# Recognition of dynein light chain roadblock by a helical minibinder

A tyrosine on a strand of dynein light chain roadblock, a small subunit of the metazoan dynein motor, was the landmark of this site. It belonged to a largely nonpolar surface formed by strands and a helix, with charged residues around the rim. An 83-residue minibinder met this surface with its second and third helices. All structures and outcomes described here were computed, and none was measured.

Target sequence: MSEVEETLKRIQSHKGVLGVIVVNQEGIPIRTTMDNATTVQYAGLLHSLTAKTRVTVRDLDPMNELYFLRIRTKKHEIMVAPDKDYLLIVVQNPSSNS

Starting binder: DEIKEALEDVMEEVDYYLEEAEEKAENGNDSINVEDAKIIKELADELEEEAEETDDEEEKKILVFLIRVLAKQLYEEVFFYSN

Each variant was made from the best design so far, called the reference, and compared with it. Mutations came in pairs, so explanations involving a single residue are inferences.

## The target's first helix and the adjoining strands

The first variant was E46D/I62L. Binder Glu46, on helix 2, had formed a salt bridge with target Arg10, while Ile62, on helix 3, lay against target Val4, Ile30 and the landmark Tyr86. The pair weakened predicted binding, and the starting design remained the reference. Leu62 kept the same neighbours, but the shorter Asp46 lost the bridge and sat near target Glu3, probably exchanging attraction for repulsion.

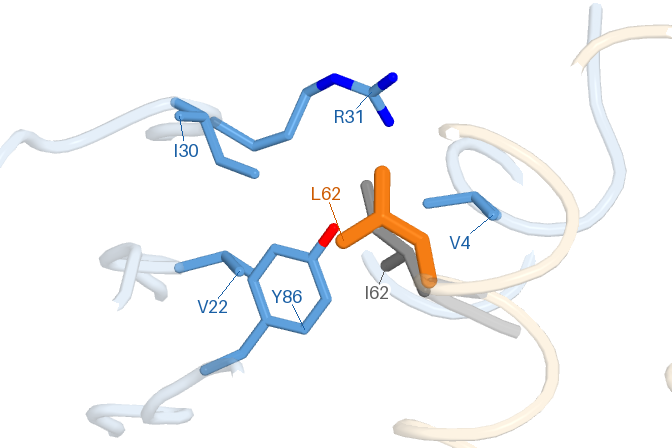
I62L is shown with the old side chain in gray, the new one in orange, and target Val4, Ile30, Tyr86 and their neighbours in blue. Only one of the repeated predictions is pictured each time, with dashes for its possible hydrogen bonds; some don't hold up in repeat predictions, and the text doesn't count them.

E59D/E76R altered two glutamates of helix 3. Glu59 had paired with target Arg31 and hydrogen-bonded to the backbone of target Val4, and Glu76 had paired with target Arg70. When these mutations were introduced, modelled binding was weakened. Asp59 kept its salt bridge without the hydrogen bond, while Arg76 placed a positive charge beside target Arg70, a likely source of repulsion.

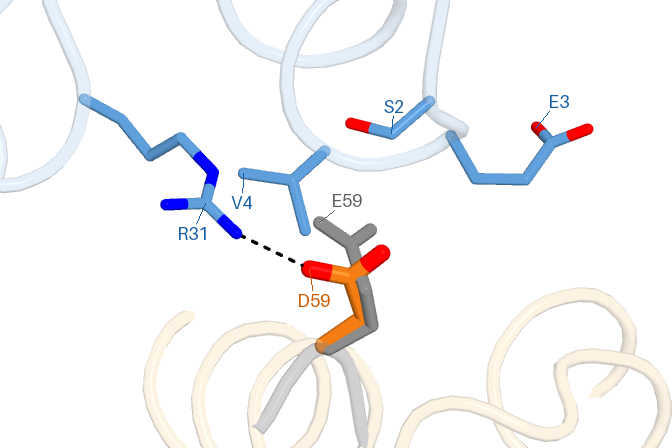
E59D is shown with target Ser2, Glu3, Val4 and Arg31.

E50G/E59M removed binder Glu50, which lay near the like charges of target Glu3 and Glu6, together with the acidic partner of target Arg31. Against the reference, it lost heavily on predicted binding. Gly50 hardly reached the target, and Met59 touched target Ser2, Glu3 and Val4 without polar bonds. Glycine may also have destabilized helix 2.

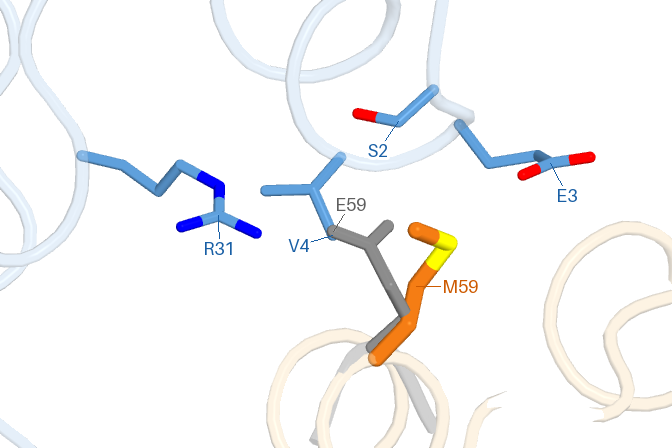
E59M is shown among target Ser2, Glu3, Val4 and Arg31.

I62V/K72G trimmed binder Ile62, next to target Val4, and removed the side chain of Lys72, which had engaged target Glu65, Tyr67, Phe68 and the Pro82 backbone. Calculations indicated that the pair strongly disfavored complex formation. No reliable binding arrangement emerged, so contacts could not explain the loss.

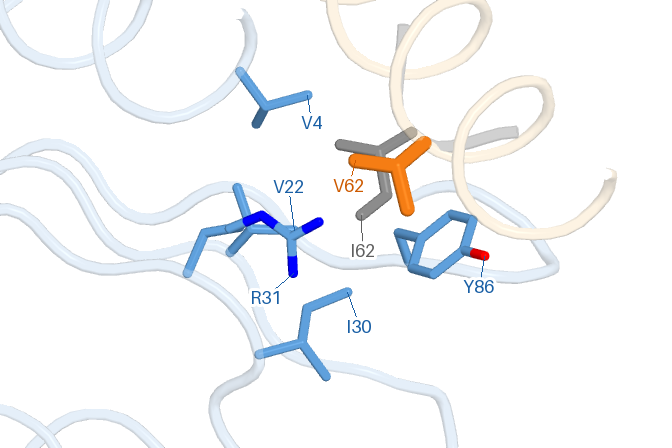
I62V is shown with target Val4, Val22, Ile30 and Tyr86.

## The aromatic surface and its charged rim

In E58D/Y75K, the original binder Glu58 had only grazed target Ile30 and Tyr86, whereas Tyr75 had rested on target Tyr67. The predicted result was a large setback. Lys75 scarcely met that tyrosine, and the salt bridges to target Glu65 and Arg70 disappeared. The aromatic contact may have helped position this end of helix 3.

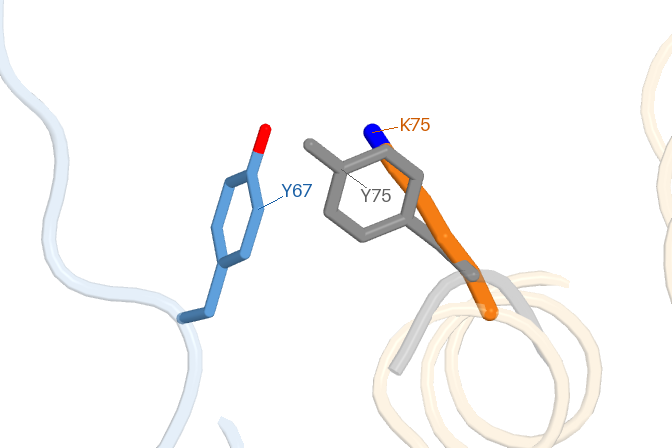
Y75K is shown beside target Tyr67.

E59W/F65Y replaced the partner of target Arg31 and added a hydroxyl to binder Phe65, which had nestled against target Asp83, Tyr86, Leu87 and Leu88. The mutations greatly weakened computed binding. The binder could not be placed with confidence, leaving tryptophan's bulk, the lost charge and a buried hydroxyl as possible causes.

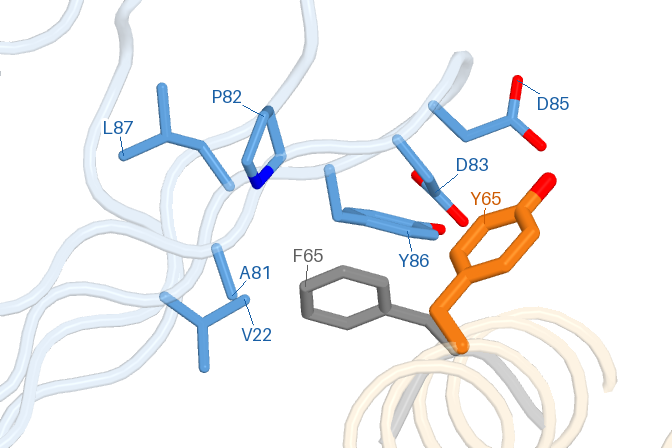
F65Y is laid onto the reference pose near target Val22, Asp83, Tyr86 and Leu87.

E59Y/E76D changed the binder glutamates paired with target Arg31 and Arg70. When it was introduced into the reference, predicted binding declined. Asp76 preserved its bridge. Tyr59 hydrogen-bonded to the backbone of target Glu3 and Val4 but offered no charge, and binder Ile62 and Leu66 lost contact with the target helix, suggesting that the ring disturbed the fit.

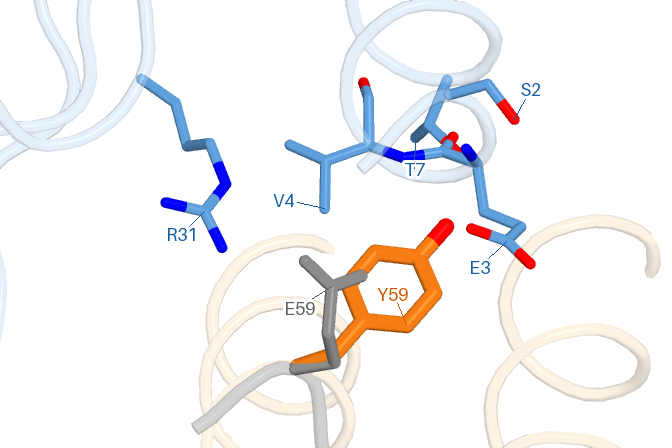
E59Y is shown with target Glu3, Val4, Thr7 and Arg31.

E50R/E58Y reversed the binder charge facing target Glu3 and Glu6 and replaced the glutamate that skimmed target Ile30 and Tyr86. Against the reference, it roughly tied on modelled binding and was not retained. Arg50 bridged to target Glu3, while Tyr58 stayed peripheral. That gain may have been offset by losing binder Glu59's hydrogen bond and the contact between binder Lys61 and target Tyr86.

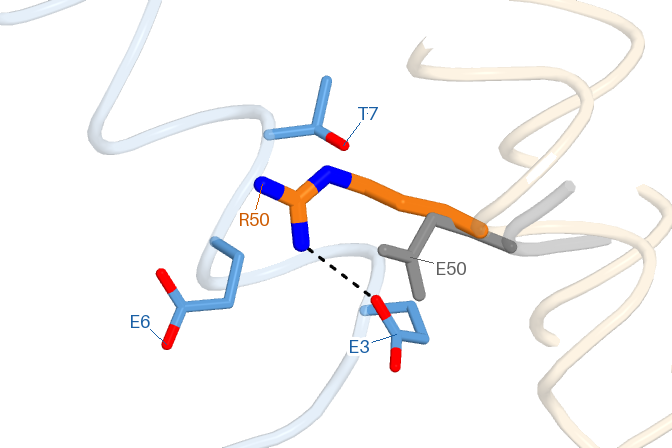
E50R is shown facing target Glu3, Glu6 and Thr7.

E59Q/E76L neutralized the binder partners of target Arg31 and Arg70. Calculations indicated that this strongly disfavored association. Gln59 still touched target Val4, and Leu76 lay against target Tyr67 and Phe68, but both salt bridges were gone. Nonpolar contact apparently could not replace them.

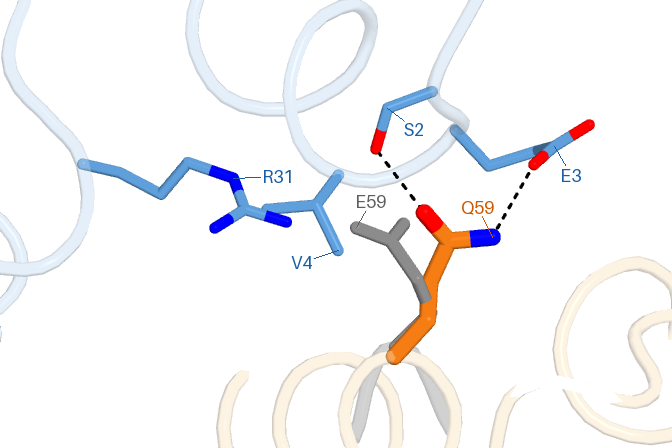
E59Q is shown with target Ser2, Glu3, Val4 and Arg31.

## Binder helix 2 against the target helix

I39S/E50K changed binder Ile39, which had no lasting target contact, and Glu50, opposite target Glu3 and Glu6. The predicted result was an improvement, and this variant became the reference. Lys50 formed salt bridges with both glutamates, where arginine had reached only one. Turning repulsion into attraction was the likeliest cause, although an indirect contribution from Ser39 could not be excluded.

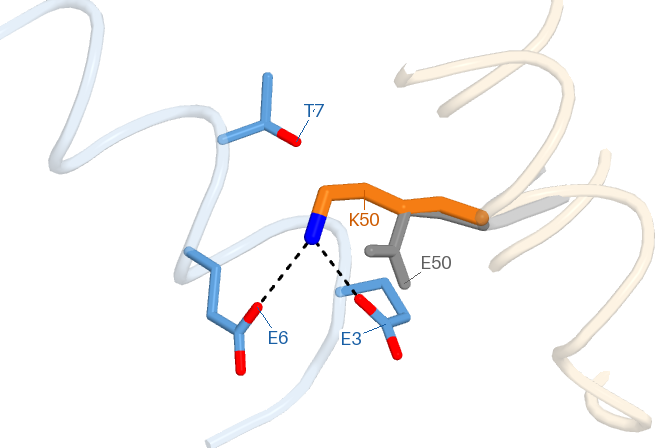
E50K is shown facing target Glu3, Glu6 and Thr7.

L43F/K61R enlarged binder Leu43, which had only brushed target Arg10, and replaced Lys61, which lay on target Tyr86. The pair improved predicted binding and was carried forward with I39S/E50K as the new reference. Phe43 covered target Thr7, Arg10 and Ile11, while Arg61 maintained the tyrosine contact. The broader packing plausibly explained the gain, though neither mutation was tested alone.

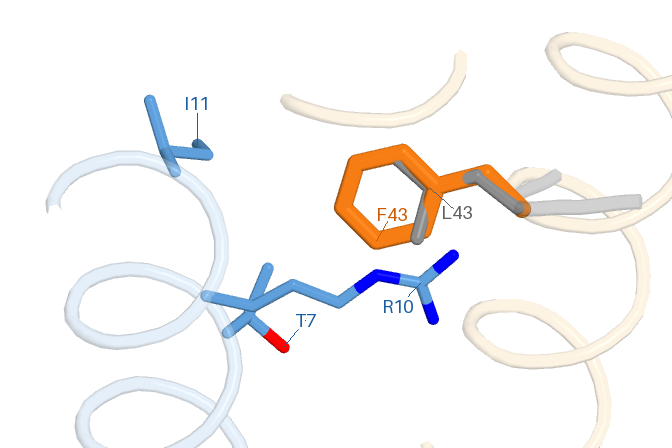
L43F is shown beside target Thr7, Arg10 and Ile11.

## Binder helix 3 across the strands

In E58K/I62F, binder Ile62 had been seated against target Val4, Ile30, Arg31 and Tyr86, with Glu58 at the fringe of that patch. When these mutations entered the reference, computed binding fell sharply. Phe62 reached target Leu8 and Val22 but left Ile30 and Arg31, and Lys58 made no steady contact. Binder Glu59 lost its salt bridge and Arg61 its tyrosine contact, suggesting that the larger ring displaced its neighbours.

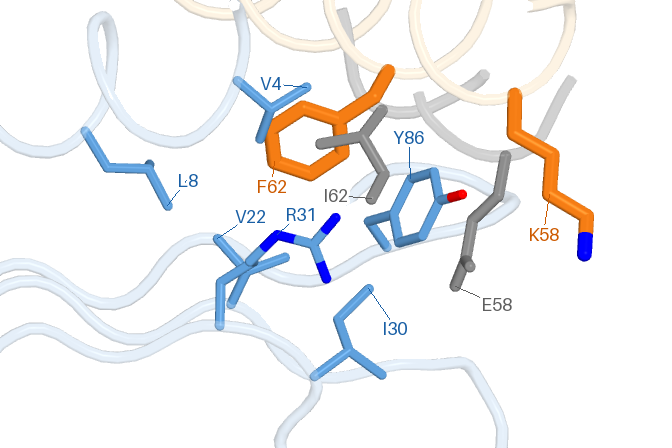
E58K/I62F is shown with target Val4, Leu8, Val22, Ile30, Arg31 and Tyr86.

R61M/V69K replaced binder Arg61, on target Tyr86, and Val69, on target Ala81 and Leu88. Against the reference, it lost on predicted binding. Met61 kept the tyrosine contact. Lys69 hydrogen-bonded to the target Pro82 backbone, while binder Lys72 lost that same bond and its bridge to target Glu65. The new lysine probably competed with the old one while bringing charge into nonpolar surroundings.

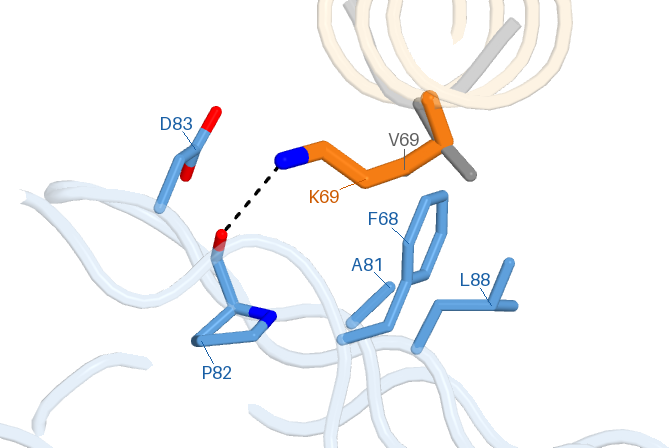
V69K is shown with target Phe68, Ala81, Pro82 and Leu88.

E59D/Q73M shortened binder Glu59, which now engaged target Ser2, Glu3, Val4 and Arg31, and replaced Gln73, just within reach of target Phe68. Calculations indicated that the pair was about neutral toward complex formation, and it was not kept. Asp59 retained the salt bridge but lost the hydrogen bonds, while Met73 settled on target Phe68. The effects were presumably small or mutually cancelling.

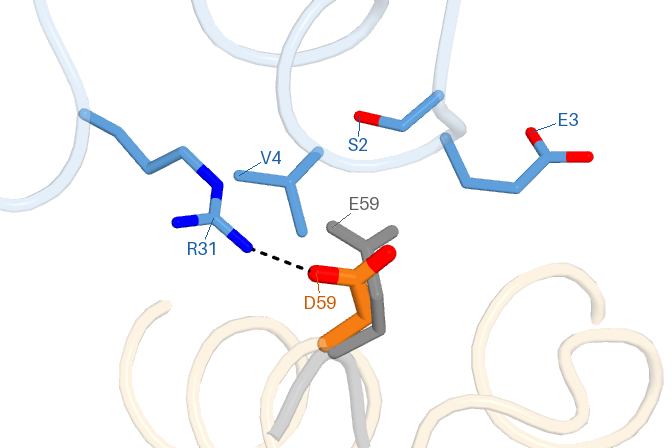
E59D is shown near target Ser2, Glu3, Val4 and Arg31.

## The scaffold behind the interface

V10A/I32V trimmed binder residues in helix 1 and a loop, neither in steady contact with the target. The predicted result was a neutral change, and the reference stood. Both smaller side chains likewise stayed out of the interface, which probably explained the tolerance.

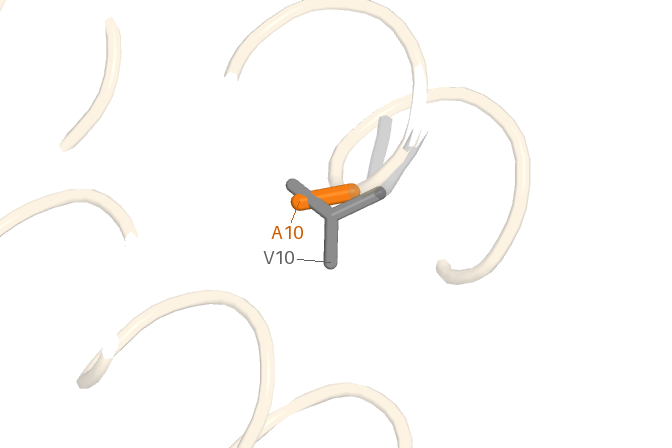
V10A is shown with no target residue close enough to be drawn.

E12K/Q73M reversed the charge of binder Glu12, outside the interface, and again replaced the glutamine bordering target Phe68. It had essentially no effect on modelled binding and was set aside. Lys12 found no target partner, and Met73 again met the aromatic ring, an added contact that seemed to be worth little.

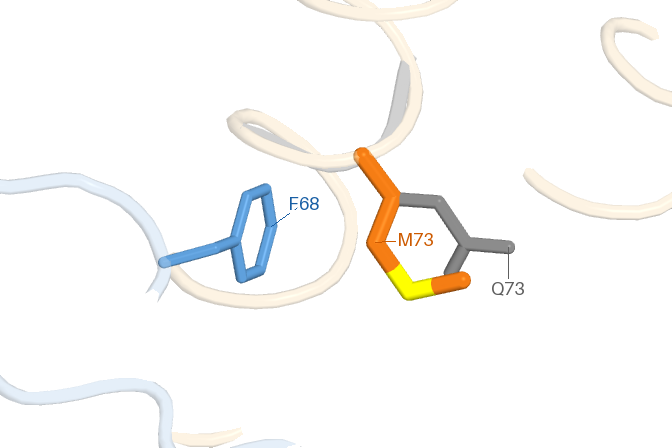
Q73M is shown beside target Phe68.

## Target Arg10 and the strand face

F43Y/E46Q altered binder Phe43, which covered target Thr7, Arg10 and Ile11, and Glu46, the charged partner of that arginine. When the pair was introduced, predicted binding was weakened. Tyr43 touched only the arginine, and Gln46 offered it a hydrogen bond in place of a salt bridge. Reduced packing and weaker electrostatic attraction could both have contributed.

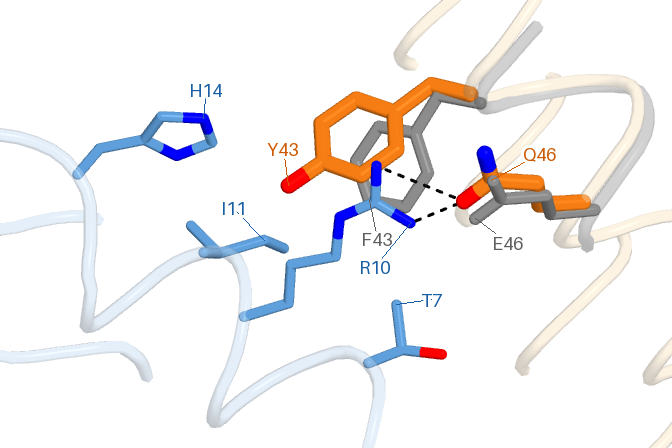
F43Y/E46Q is shown with target Thr7, Arg10, Ile11 and His14.

E46W/K72N removed the binder charges paired with target Arg10 and Glu65. Against the reference, it roughly tied on computed binding and was not adopted. Trp46 spread over target Glu6, Thr7 and Arg10, and binder Glu42 took over the bridge to that arginine. Asn72 stayed against target Tyr67 and Phe68. The new helix 2 contacts may have balanced the loss of the lysine's polar bonds and of the bridge to target Arg31.

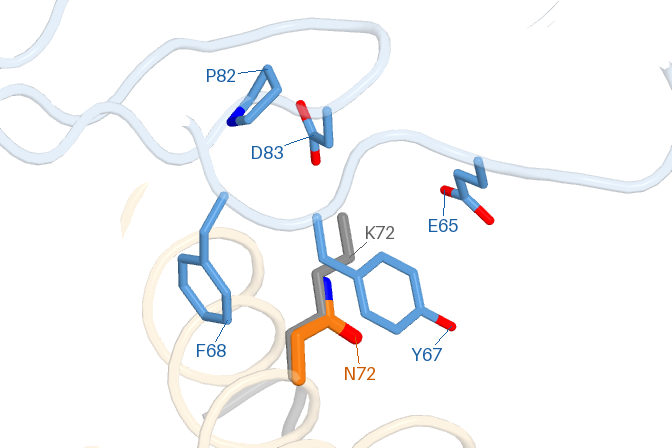
K72N is shown with target Glu65, Tyr67, Phe68 and Pro82.

E58M/F65Y changed binder Glu58, at the margin of target Ile30, Arg31 and Tyr86, and Phe65, set against target Asp83 and Tyr86 through Leu88. Calculations indicated that it strongly disfavored complex formation. No dependable pose was available to inspect. Both variants containing Tyr65 behaved this way, suggesting that the site poorly accommodated a hydroxyl, although that mutation was never isolated.

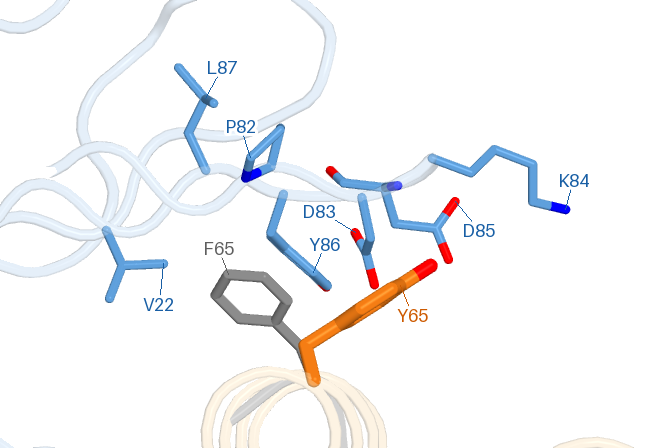
F65Y is laid onto the reference pose beside target Val22, Asp83, Tyr86 and Leu87.

## The interface as a whole

The best design carried I39S/L43F/E50K/K61R. It was predicted to bind better than the starting design, and its interface was modelled with confidence.

Final binder: DEIKEALEDVMEEVDYYLEEAEEKAENGNDSINVEDAKSIKEFADELEEKAEETDDEEEKRILVFLIRVLAKQLYEEVFFYSN

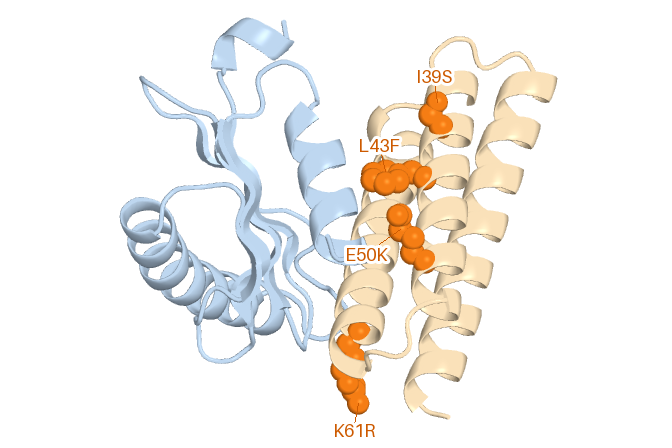
The final complex is shown with the target in pale blue, the binder in pale orange and the side chains that differ from the start as orange spheres.

The predictions favored a closely fitted nonpolar centre on binder helix 3, with Ile62 and Phe65 beside target Tyr86, Leu63 and Leu66 against the target helix, and a small, uncharged Val69. They also favored aromatic packing at the flanks, with binder Phe43 over target Thr7, Arg10 and Ile11, and binder Tyr75 on target Tyr67. Around this centre they favored complementary charges on the binder: lysine at 50 for target Glu3 and Glu6, acids at 59 and 76 for target Arg31 and Arg70, and an acid within reach of target Arg10. Binder Arg68 and Lys72 completed the rim opposite target Asp83 and Glu65, although the former was never varied and the latter gave way to asparagine in a neutral variant.

Within the limits of paired mutations, the predictions argued against replacing binder Ile62, adding a hydroxyl at 43 or 65, placing lysine at 69 or 75, removing the negative charge at 59 or 76, and putting glycine into the contacting helices.